The starting design is an 82-residue helical minibinder against RNA 2',3'-cyclic phosphodiesterase from Zetaproteobacteria.

Target sequence: MRLFAGIELPSNITDQLTLWWESERGYLDPDHWRPVAPHLWHLTLAFYGEVSGGDVDDLAEELAECSRNAKALTLKTGNFGFFPRASKPRVFWVGVDEAGDGDGLKHLARCCRRAGHATVRKRTATEAPFRGHITVARVRGHAALPDMEQLQMMADVPVLDWGVQRINLYQSILRPEGPQYRRLETFELNGSSNRTRGKYV

Starting binder: MEKIKLNKKQIESLFYFIIQFVNEEIRDGAVPFKTLDSKELFIKYVRSAAKDILEAYVNSPADEEDLEILLKMVLKEFGVSL

Predicted structure:
Amino acid sequence: MRLFAGIELPSNITDQLTLWWESERGYLDPDHWRPVAPHLWHLTLAFYGEVSGGDVDDLAEELAECSRNAKALTLKTGNFGFFPRASKPRVFWVGVDEAGDGDGLKHLARCCRRAGHATVRKRTATEAPFRGHITVARVRGHAALPDMEQLQMMADVPVLDWGVQRINLYQSILRPEGPQYRRLETFELNGSSNRTRGKYV
Amino acid sequence: MEKIKLNKKQIESLFYFIIQFVNEEIRDGAVPFKTLDSKELFIKYVRSAAKDILEAYVNSPADEEDLEILLKMVLKEFGVSL
């Protein structure tokens, strides 16, 4: 199974980002850009690659430990951008940061990546900088460059924020109609101190 | 113009970025099934992605030695050897 850890978007956030995207997507030539369906929008924390069924439970236990030790987050949208660069783009994305400039999101992503390293060593990237984003569109083949004057006309992404109380372990499945994500498990973030956890068990 | 030689920290940063990029493309169905099933086609795909990312990073034509270092590192993470 191909697995990844991620944060789903609330429907109200997805709906508002969809309104923005639908109004602005005309600046990206549809012959050269494939949009990601809004119901697939999410924030990725870690990739695990191909994970054998025997390793899935160990991975889920490591992720449960990450979530128990993490506080609930408030995330916010940043502006749009391109990977690797606007001058030679492959991906069009919306930035996502932790509101209030905390490090909780980065620490959670690092923990999720270490969980993969502890259980699925060959397919887990070593520690990497975390850059929160939502992928909105991908280039078809060898892209046309975006028109930089037209990109300056795009409206900024609406400034939105939302609370995050959980992370998910997903299986990615390739279908003829496109990718499908199956949620294997959900992990609640422990927004209060874990110091009293033993009292409630 | 001139090819830019990367230092160790730059190579590591690009390596992580390429890994992230390739994983996202596979998950999102941007890599054809035939490419995923063929070692030769997968190596060609990863080389093309790594080249594009390296050239974007340095804003210059890719240095062939740096590209081969990055390609070997990335393919190893996917369990593929040259």

All structures here are computed, and every effect on binding is a prediction drawn from them, not a measurement.

The binder's first helix lies across the target's strands. Its Arg27 reaches among target Phe4, Phe47 and Tyr181, its Phe21 rests on Arg90 and Val91, and its Glu24, Glu25 and Asp28 pair with target Arg138. The third helix meets the target loop carrying Pro84, Arg85 and Lys88. This design is the first reference, the best so far against which a variant is compared.

## Variant 1: positions 52 and 76

Valine goes in place of Asp52, whose third-helix carboxylate pairs with target Lys88 and Arg90, and aspartate in place of Lys76, a fourth-helix residue without a steady partner. Predicted binding is weaker, and neither is kept. Val52 only grazes Arg90, while Asp76 gains a backbone hydrogen bond with target Arg123. The lost salt bridges are the likely cost, though the replacements are not tested separately.

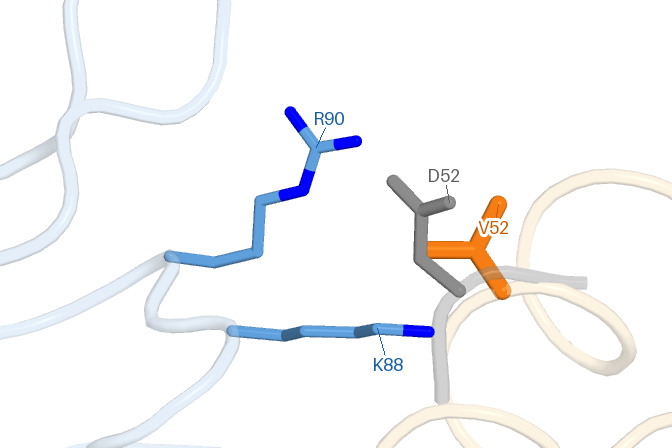
Valine in place of Asp52 near target Lys88 and Arg90, with the old side chain gray, the new one orange and target residues blue. Only one of the repeated predictions is pictured each time, with dashes for its possible hydrogen bonds; the description keeps to bonds found in a majority of the models.

## Variant 2: positions 16 and 19

The first helix takes glutamate in place of Tyr16, which rests on target Ala128, and leucine in place of Ile19, which has no lasting contact. The variant scores above the reference and succeeds it. Glu16 keeps Ala128 and adds salt bridges to target Arg121 and Arg123; Leu19 just brushes Arg121. An acid facing this basic stretch plausibly helps, but leucine may contribute too.

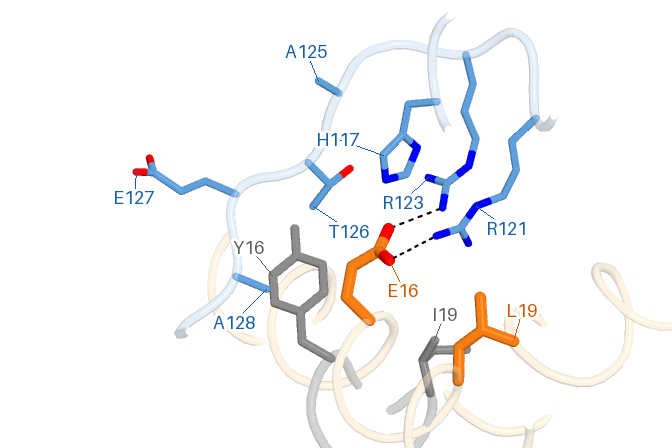
Glutamate in place of Tyr16 and leucine in place of Ile19, with target Arg121, Arg123 and Ala128.

## Variant 3: positions 16 and 19

Aspartate in place of Glu16 shortens the acid bridging target Arg121 and Arg123, and glutamate in place of Leu19 adds another beside Arg121. This pair scores below the reference and is dropped. Asp16 holds Arg123 and meets target Thr126 but leaves Ala128, while Glu19 pairs with both arginines. The contacts do not clearly explain the decline; extra salt bridges need not help.

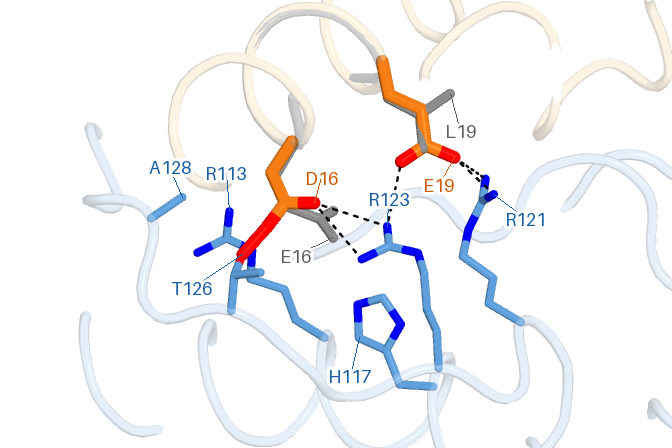
Aspartate in place of Glu16 and glutamate in place of Leu19, with target Arg121, Arg123 and Thr126.

## Variant 4: position 20

Aspartate stands in place of Gln20, a first-helix residue hydrogen-bonded to target Arg113. Predicted binding is about the same, so glutamine stays. Asp20 forms a salt bridge with Arg113 and lies against target Phe47. The cost of shielding a charge from water may offset the new attraction.

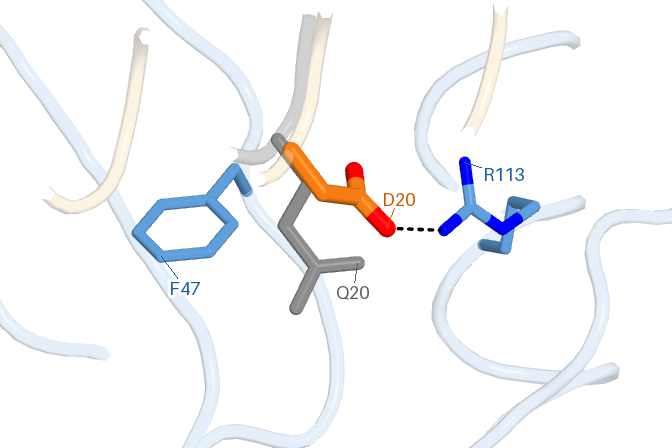
Aspartate in place of Gln20, beside target Phe47 and Arg113.

## Variant 5: position 27

Leucine goes in place of Arg27, which fits against target Phe4, Phe47, Ser172 and Tyr181 and hydrogen-bonds to His42 and Thr44. The result is weaker predicted binding, and arginine remains. Leu27 retains Phe4, Phe47 and Ser172 but loses Tyr181 and the bonds to His42 and Thr44. This pocket appears to suit a long side chain with a polar tip.

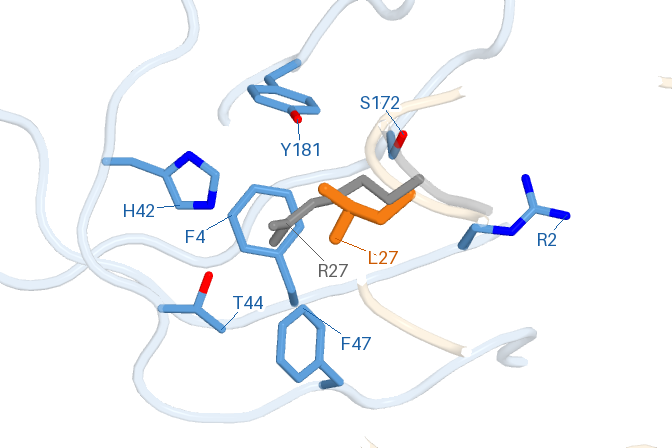
Leucine in place of Arg27, among target Phe4, His42, Thr44, Phe47 and Tyr181.

## Variant 6: position 33

The second helix takes aspartate in place of Phe33, whose ring covers target Leu174, Arg175 and Pro176. The variant scores roughly level with the reference and is not adopted. Asp33 has no steady partner, suggesting that the ring's contact adds little or that small gains along the first helix compensate.

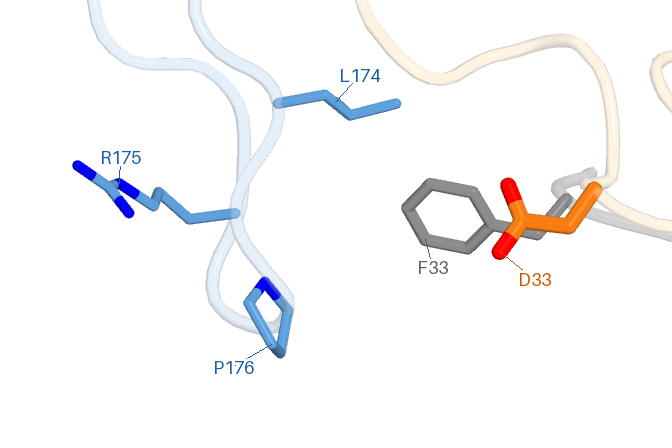
Aspartate in place of Phe33, near target Leu174, Arg175 and Pro176.

## Variant 7: positions 24 and 56

Glutamine goes in place of Glu24, a salt-bridge partner of target Arg138, and proline in place of Ala56, which sits against target Pro84 and Arg85. Predicted binding is far weaker; both are discarded. Gln24 trades its salt bridge for contact with target Phe47 and hydrogen bonds to His133 and Thr135, and Pro56 keeps only Arg85. Proline, lacking a backbone amide hydrogen, may strain the third helix, but its effect is not separated from the lost charge.

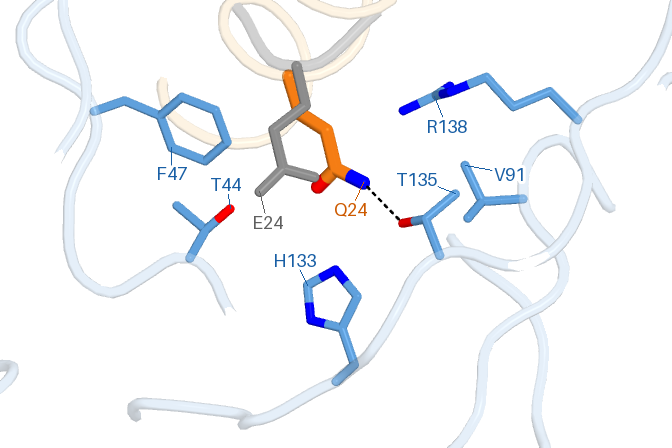
Glutamine in place of Glu24, with target Phe47, His133, Thr135 and Arg138.

## Variant 8: position 17

Threonine stands in place of Phe17, a first-helix ring that only skims target Phe83. Predicted binding is stronger, and this variant becomes the reference. Thr17 settles against Phe83, so the smaller side chain probably fits this spot more comfortably than the ring does.

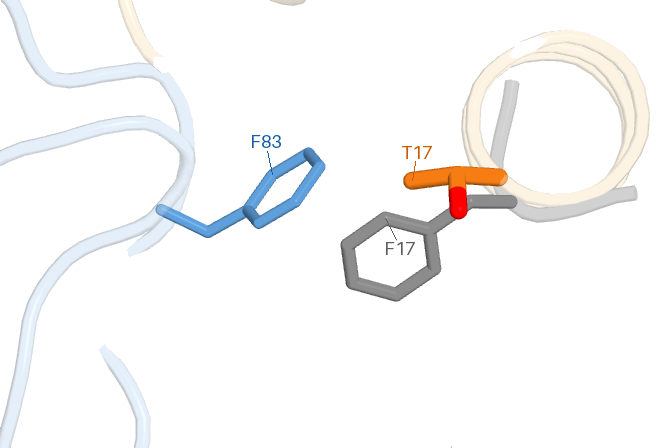
Threonine in place of Phe17, beside target Phe83.

## Variant 9: positions 21 and 55

Isoleucine goes in place of Phe21, which lies against target Phe83, Arg90 and Val91, and glutamine in place of Glu55, which grazes target Arg85 from the third helix. The pair scores far below the reference and is set aside. Ile21 keeps the same neighbors and Gln55 has no steady ones, but the binder shifts and its Glu25 loses the bridge to target Arg138. The flat ring may help seat the helix, although either replacement could contribute.

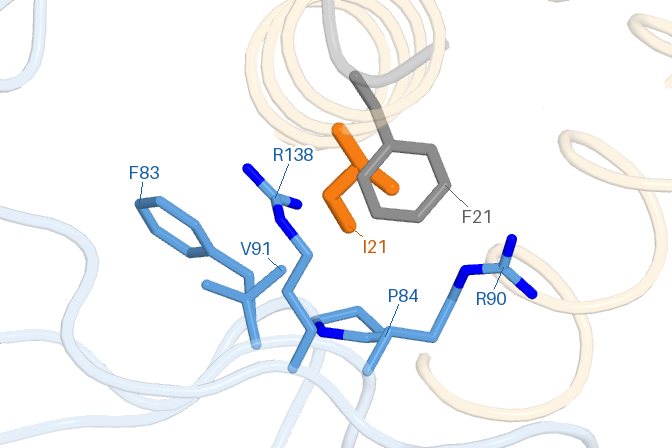
Isoleucine in place of Phe21, with target Phe83, Arg90 and Val91.

## Variant 10: positions 20 and 26

The first helix takes tyrosine in place of Gln20, now only lightly touching target Arg113, and aspartate in place of Ile26, which brushes target Arg2 and Leu174. Much weaker predicted binding follows, and the reference stands. Tyr20 meets target Phe47 and Asp26 pairs with Arg2, yet the binder moves, and its Phe33 and Glu77 lose target Leu174 and Arg123 respectively. That displacement may outweigh the local gains.

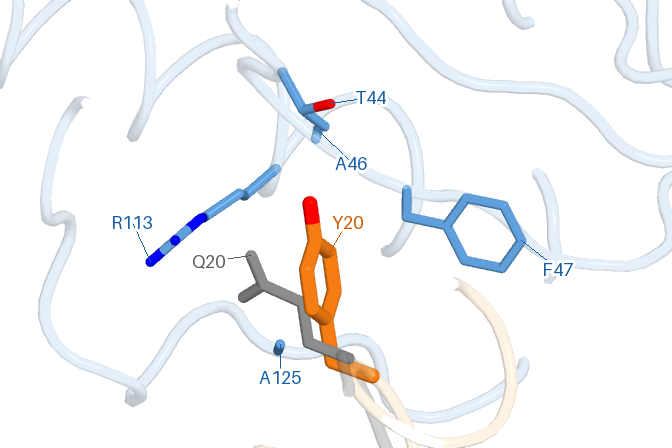
Tyrosine in place of Gln20, near target Phe47 and Arg113.

## Variant 11: position 20

Phenylalanine alone goes in place of Gln20, with its faint contact to target Arg113. Predicted binding is essentially unchanged, and glutamine is retained. Phe20 lies against target Thr44, Phe47 and His133 without evident benefit. Since a ring is tolerated, variant 10's decline more likely involves the tyrosine hydroxyl, Asp26 or their combination.

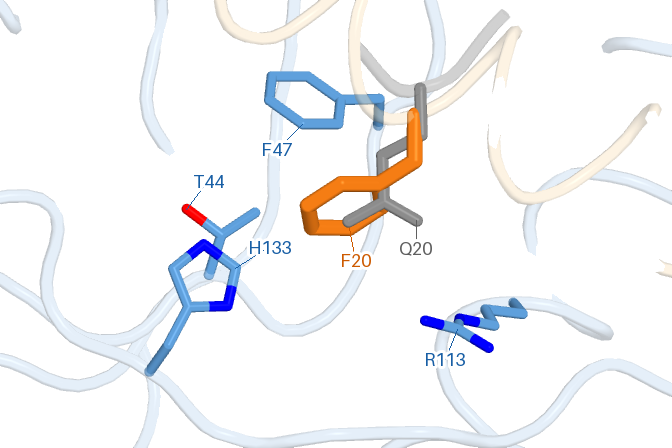
Phenylalanine in place of Gln20, with target Thr44, Phe47, Arg113 and His133.

## Variant 12: positions 25 and 59

Arginine stands in place of Glu25, which pairs with target Arg138, and glycine in place of Asn59, a loop residue skimming target Arg85. This variant scores far below the reference and is dropped. The binder can no longer be placed reliably, so new contacts cannot be read. Repulsion from Arg138 is a plausible cause, and glycine may also loosen the loop.

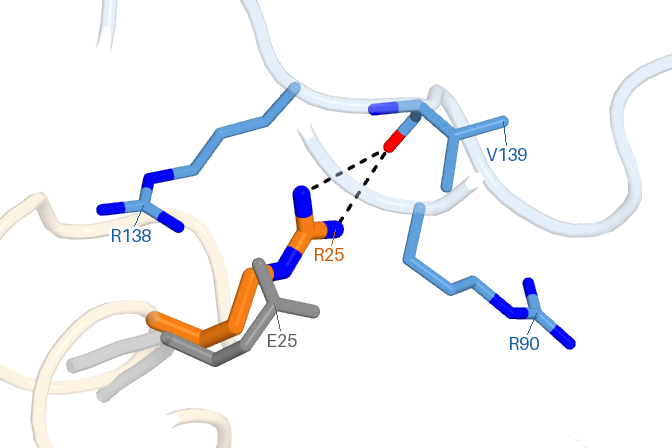
Arginine in place of Glu25, near target Arg90, Arg138 and Val139.

## Variant 13: position 24

Tyrosine goes in place of Glu24, another partner of target Arg138. The variant scores about even with the reference, which keeps glutamate. Tyr24 rests on target Thr44 and Phe47, perhaps making up for the salt bridge. A charge here thus seems dispensable, which casts more suspicion on the proline in variant 7.

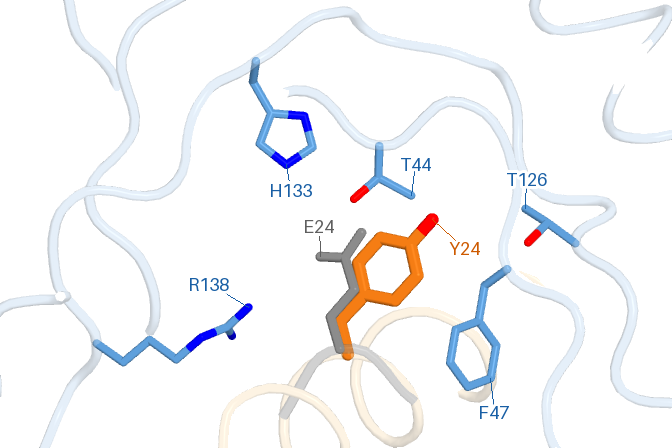
Tyrosine in place of Glu24, with target Thr44, Phe47 and Arg138.

## Variant 14: positions 23 and 33

Histidine goes in place of Asn23, which hydrogen-bonds to target Arg2 and touches Phe47, and isoleucine in place of Phe33, which covers target Leu174 and Pro176. Predicted binding hardly moves, and neither is carried forward. His23 reproduces asparagine's contacts while Ile33 makes no steady ones, again suggesting that position 33 matters little.

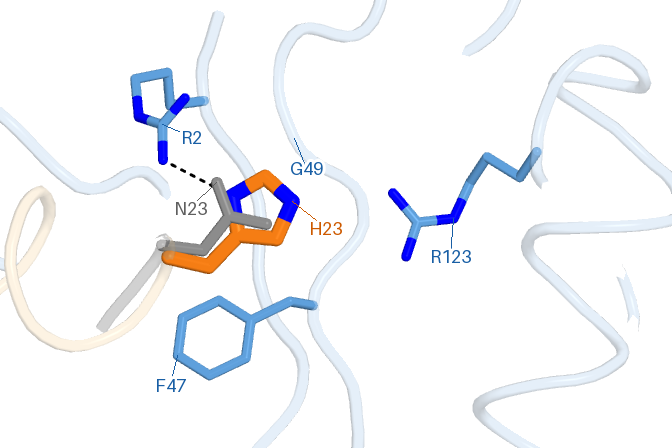
Histidine in place of Asn23, near target Arg2, Phe47 and Arg123.

## Variant 15: position 23

Histidine in place of Asn23 now comes alone, at the same first-helix site facing target Arg2 and Phe47. It scores on a par with the reference, so asparagine stays. His23 preserves both interactions, which probably explains why the two are interchangeable.

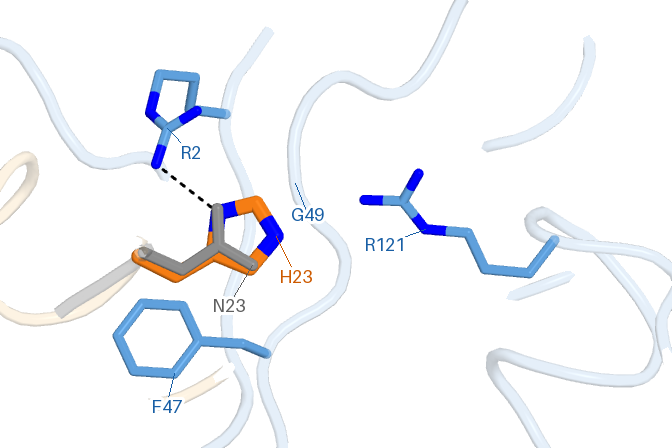
Histidine in place of Asn23, near target Arg2, Phe47 and Arg121.

## Variant 16: position 21

Valine stands in place of Phe21, the ring spanning target Phe83, Arg90 and Val91. Predicted binding is weaker, and phenylalanine is kept. Val21 reaches only Phe83, and binder Glu25 switches from target Arg138 to Arg90. Together with variant 9, this suggests that smaller branched side chains substitute poorly for the ring.

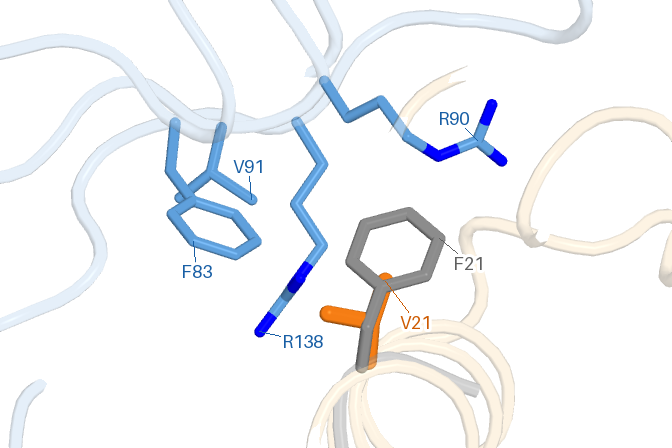
Valine in place of Phe21, with target Phe83, Arg90, Val91 and Arg138.

## The resulting design

The best design is variant 8, with glutamate in place of Tyr16, threonine in place of Phe17 and leucine in place of Ile19. It scores far above the start, and its interface is modeled with confidence.

Final binder: MEKIKLNKKQIESLFETILQFVNEEIRDGAVPFKTLDSKELFIKYVRSAAKDILEAYVNSPADEEDLEILLKMVLKEFGVSL

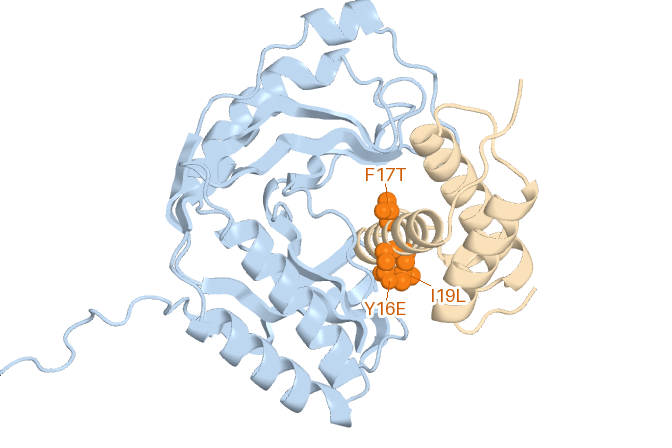
The whole final complex, with the target pale blue, the binder pale orange and side chains that differ from the start as orange spheres.

The predictions favor a binder whose first helix brings both acids and fitted side chains to this arginine-rich surface. Binder position 27 suits arginine, long enough to lie among the target's rings and bond to His42 and Thr44. Position 21 suits an aromatic ring over target Phe83, Arg90 and Val91, whereas position 17 does better with compact threonine. Glutamate at 16 with leucine at 19, glutamate at 25 facing target Arg138, and aspartate at 52 facing target Lys88 and Arg90 are also favored, though that evidence comes from paired replacements. Binder Asp28 pairs with Arg138 too but is never varied.

Binder positions 20, 23, 24 and 33 tolerate the single replacements tried, without predicted gain. The predictions argue against shrinking Phe21 or Arg27 and, less directly, against a positive charge at 25, losing the acid at 52, proline in the third helix, or adding acids at 19 and 26 simply because a target arginine is near.